Minibinder variants against a CUB domain-containing protein from Cylicocyclus nassatus

The surface this binder covers is an exposed strand of the target, with aromatic and aliphatic side chains along and beside it and polar loops at its margins. The target is a CUB domain-containing protein from Cylicocyclus nassatus, possibly just one domain of it, and the binder is a 79-residue miniprotein.

Target sequence: MGGYPNPRDCSKCICPRGYGGASCDERPQAKKCGETLTASSKANTIAYTVGNILNTEEMEDFEECYYWIQNPGRKTIKMTIKKVEVKFSDMSESSYYISLASGCSTGGIEIKAQKDQLLSGYRFCDPDANEGKTITSSNDIVPVIIYNRRGATEVELEYRTN

Starting binder sequence: GEKIIEGKYLKIILKSDKIEASEKEKKDYVIVYIRFGDDKVKIKVKKSDPKSNKKTDKVEDIEIILDNGILTVRDINDQ

Binder strand 5 and the loop after it pair, backbone to backbone, with the target from S95 to A101. Alongside, binder strands 6 and 7 cover a hydrophobic patch made of target F88, Y96, I98 and L100. All structures and binding effects here are computed, and would take experiments to confirm. Each trial makes one mutation in the reference, the best design so far, which at first is the starting binder.

Trial 1. Y33R replaces a tyrosine on binder strand 4 that only grazes target D128. The variant scores below the reference and is set aside. It cannot be placed reliably on the target, so its contacts are unknown. Since the tyrosine offers so little direct contact, it may matter more for supporting the binder's own sheet.

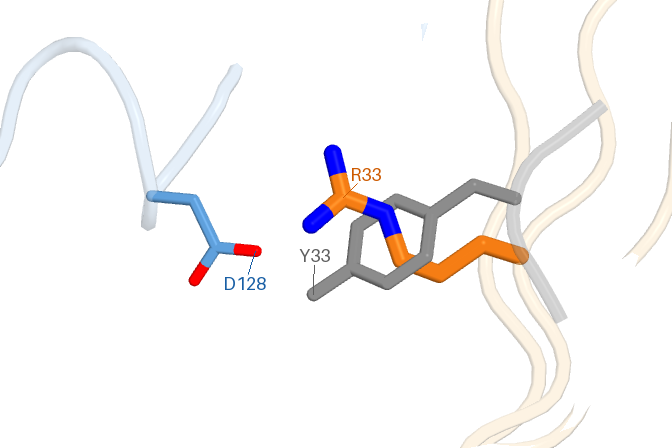
Y33R near target D128, with the old side chain in gray, the new one in orange and the target in blue. In every panel, a dashed line is a polar contact in that particular model; only those that persist from model to model count as bonds in the text.

Trial 2. D39L puts leucine in place of a strand 5 aspartate in marginal contact with target S102. This mutation is expected to help, and the variant becomes the reference. Leucine makes no more of S102, and binder V59 loses its packing against target I98, so the contacts do not explain the gain. Leucine may simply suit a strand better than aspartate does.

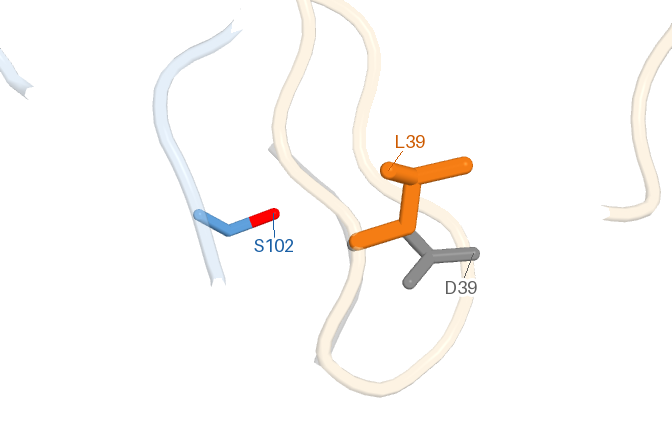
D39L beside target S102.

Trial 3. D57N removes the charge from a strand 6 residue that lies against target F88 and I98 and hydrogen-bonds to Y96. The variant scores above the reference and takes its place. Asparagine keeps the packing but gives up the hydrogen bond. A neutral amide is probably cheaper to bury against these hydrophobic side chains than a carboxylate, which holds its water tightly.

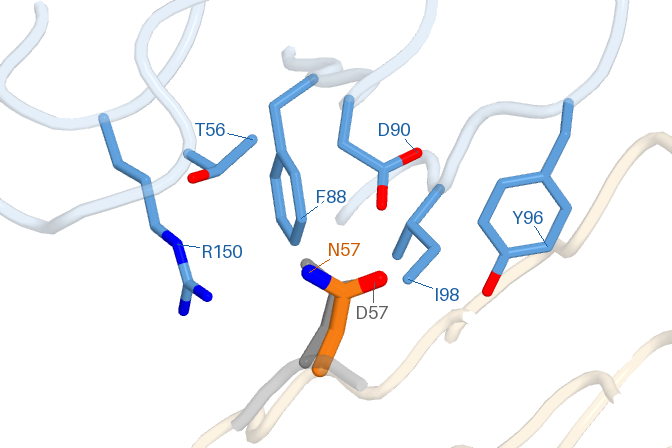
D57N among target F88, D90, Y96, I98 and R150.

Trial 4. V59F enlarges a strand 6 valine that rests on target F88 and L100. It scores far below the reference, and valine stays. No dependable bound arrangement emerges, which suggests that the ring is too large for the space between the binder's sheet and the patch.

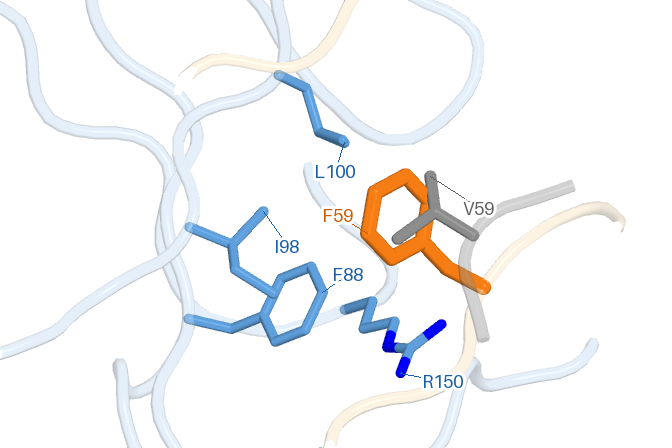
V59F with target F88, I98, L100 and R150.

Trial 5. In K55L, leucine replaces a strand 6 lysine that lies along target D90, M91 and Y96. The change is expected to hurt and is dropped. Leucine reaches only Y96, while binder K40 and I43 lose their packing on target S102 and Y96, respectively. Lysine's length probably lets it span this site, with its charge near the acidic D90.

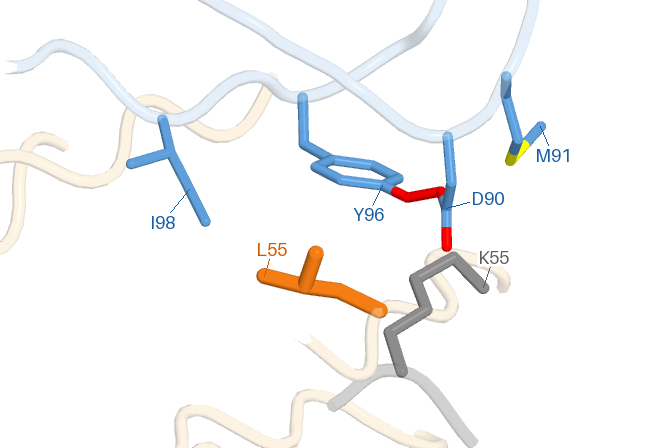
K55L with target D90, M91, Y96 and I98.

Trial 6. V41S makes a polar residue of a strand 5 valine that brushes target I98, S99 and L100. The result scores below the reference, which stands. Serine hydrogen-bonds to the backbone of target S99, binder N57 bonds to target Y96, and binder I64 meets target I98, but binder K40 no longer rests against target A101 and S102. Valine's preference for strands may be worth more than the added bonds.

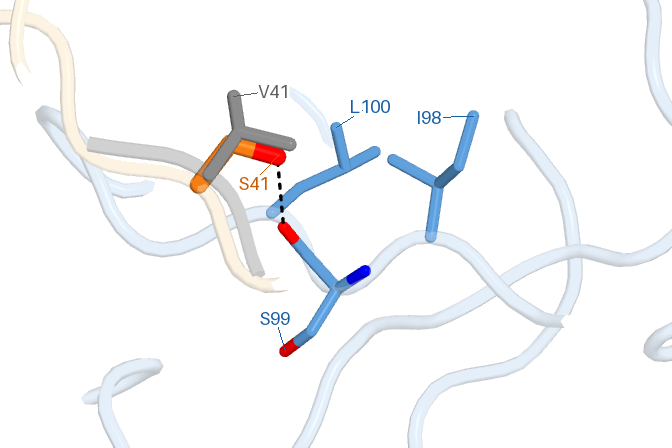
V41S opposite target I98, S99 and L100.

Trial 7. I64N changes a strand 7 isoleucine at the fringe of target Y96 and I98. This is expected to hurt badly, and it is not kept. The model cannot settle how the variant sits on the target. So large an effect from so light a contact suggests that isoleucine supports the binder's hydrophobic packing behind the interface.

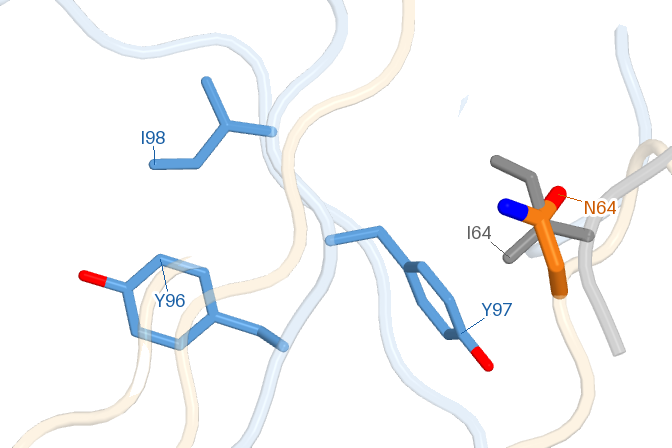
I64N near target Y96, Y97 and I98.

Trial 8. V45M lengthens a strand 5 side chain that sits against target Y96. It scores above the reference and is carried forward. Methionine touches the same tyrosine, while binder K44 loses a hydrogen bond to target Y97 and binder K46 loses its backbone pairing with target S95. The flexible side chain may fit the ring better, though the contacts alone do not account for the gain.

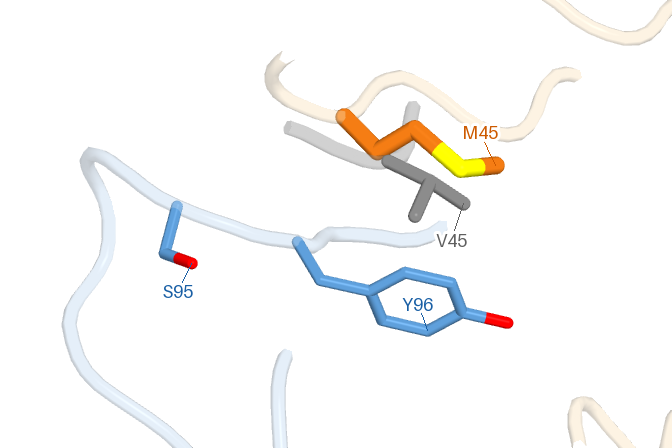
V45M beside target S95 and Y96.

Trial 9. V59A trims the valine that covers target F88 and L100. The mutation is expected to hurt, so the reference is unchanged. Alanine loses F88 and only skims target L100 and R150, probably leaving the patch underfilled. Taken with the phenylalanine result, this points to a site with a narrow tolerance for size.

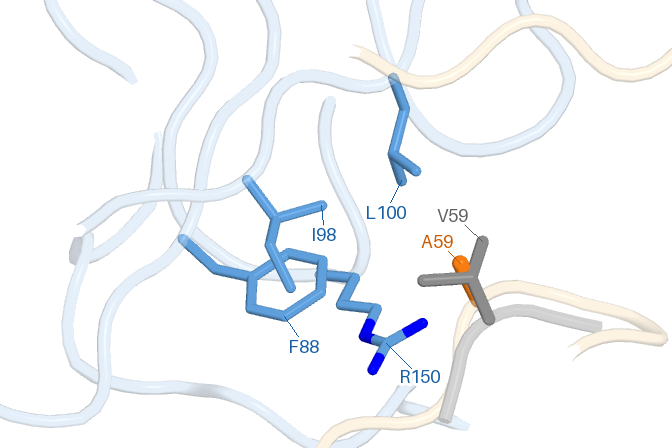
V59A with target F88, I98, L100 and R150.

Trial 10. D38E extends a binder loop aspartate whose backbone hydrogen-bonds to target S102. The variant scores about level with the reference, and aspartate is retained. Glutamate makes only glancing contact with S102, without the bond, so that peripheral interaction seems to count for little.

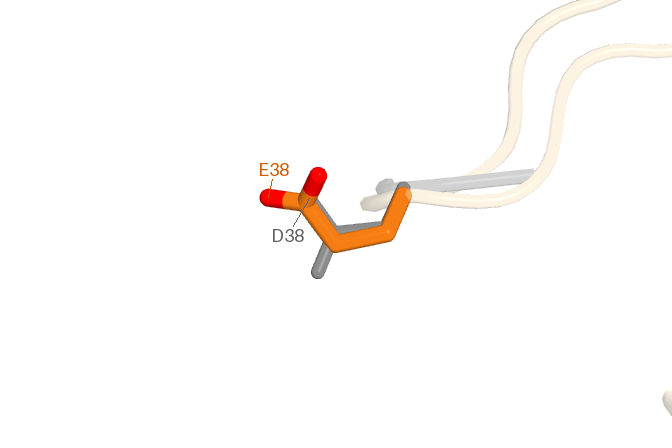
D38E, with no target residue close enough to be drawn.

Trial 11. N57I places a hydrophobic side chain where asparagine meets target F88 and I98. It scores below the reference and is discarded. Isoleucine keeps both contacts, and binder L39, V41 and I43 gain packing, but hydrogen bonds are lost from binder D38 and K40 to target S102 and from binder D49 to target S95. The branched side chain may shift the binder enough to loosen both ends of the paired strand.

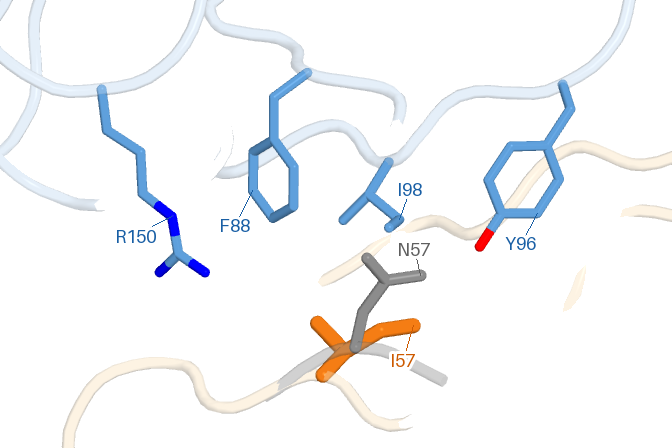
N57I among target F88, Y96, I98 and R150.

Trial 12. K42N shortens a strand 5 lysine that forms a salt bridge with target E85, leans on target S99 and pairs with its backbone. The mutation is expected to help, and it joins the reference. Asparagine retains only the backbone pairing, so the contacts offer no clear explanation. The lysine's salt bridge appears dispensable, as solvent-exposed ones often are.

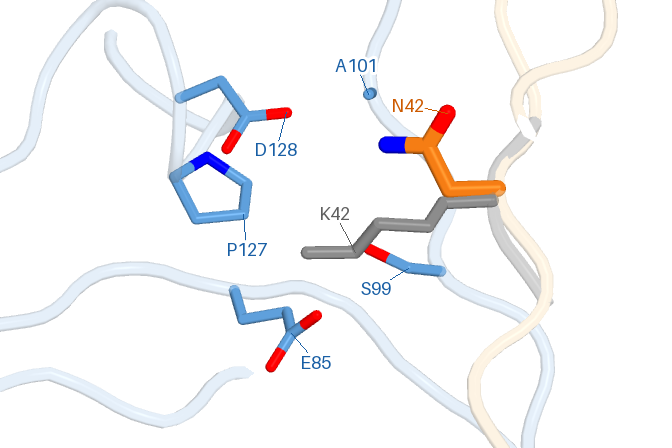
K42N with target E85, S99, A101, P127 and D128.

Trial 13. K40R exchanges one basic residue for another on strand 5, where lysine has packing and backbone hydrogen bonds with target A101 and S102 and a salt bridge to D126. The swap is expected to make little difference, and lysine stays. Arginine preserves all of this and adds a hydrogen bond to the A101 backbone. Either long, positive side chain seems to serve.

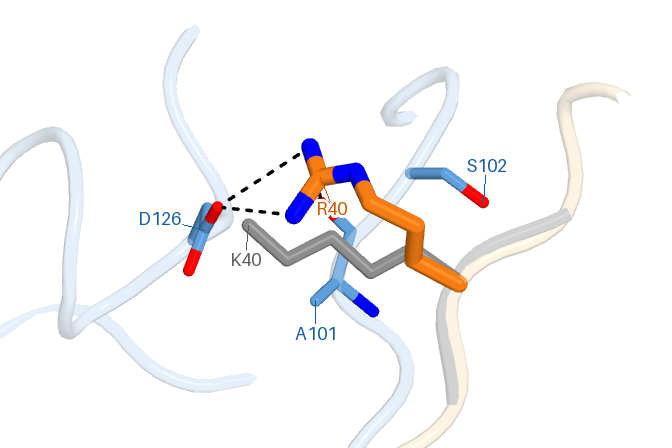
K40R beside target A101, S102 and D126.

Trial 14. I43P introduces proline into strand 5, where isoleucine contacts target Y96. The variant scores far below the reference and is rejected. Its position on the target is left uncertain. Proline lacks an amide hydrogen and restricts the backbone, so it probably distorts the very strand that pairs with the target.

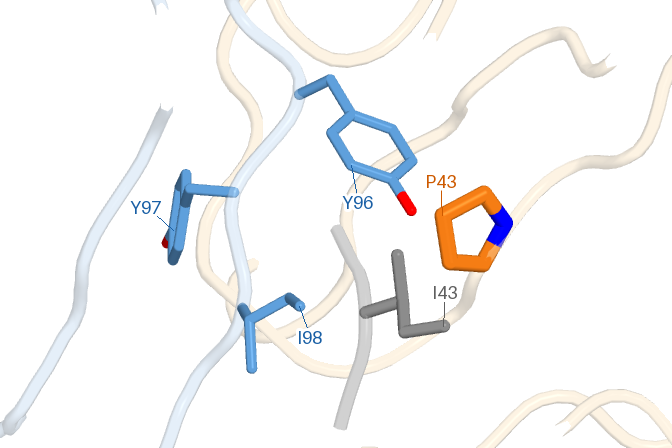
I43P laid onto the earlier design's pose, with target Y96, Y97 and I98.

Trial 15. N57S shrinks the asparagine lying against target F88 and I98. It scores about the same as the reference, which keeps asparagine. Serine touches F88 alone. Across the residues tried here, being polar and uncharged appears to matter more than the extent of packing.

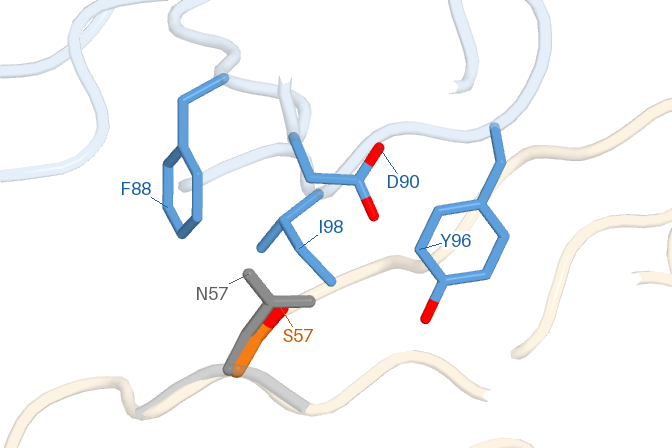
N57S among target F88, D90, Y96 and I98.

The best design overall carries D39L, K42N, V45M and D57N. It scores far above the starting binder, and its interface is predicted with confidence.

Final binder sequence: GEKIIEGKYLKIILKSDKIEASEKEKKDYVIVYIRFGDLKVNIKMKKSDPKSNKKTNKVEDIEIILDNGILTVRDINDQ

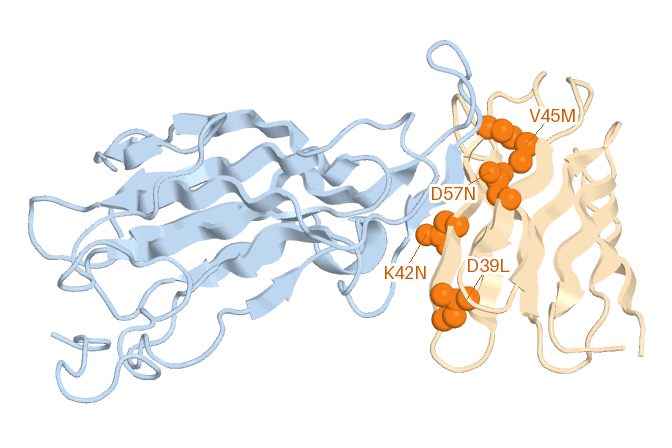
The whole final complex, with the target in pale blue, the binder in pale orange and the side chains that differ from the start as orange spheres.

Against this target, the predictions favor an undistorted binder strand whose positions 40, 42 and 44 pair with the backbone of target A101, S99 and Y97. Along that strand they prefer leucine to aspartate at 39, valine to serine at 41 and asparagine to lysine at 42, with either lysine or arginine at 40 to meet target D126. Target Y96 is best covered by binder I43, M45 and the long side chain of K55, with L66 alongside. Around target F88, the binder does best with a neutral polar residue at 57 and a valine-sized hydrophobic one at 59.

The changes predicted to cost most are proline in the pairing strand, an aromatic ring at binder position 59 and a polar replacement for binder I64. The predictions also argue against aspartate or isoleucine at 57, alanine at 59, leucine at 55 and arginine in place of the binder's Y33.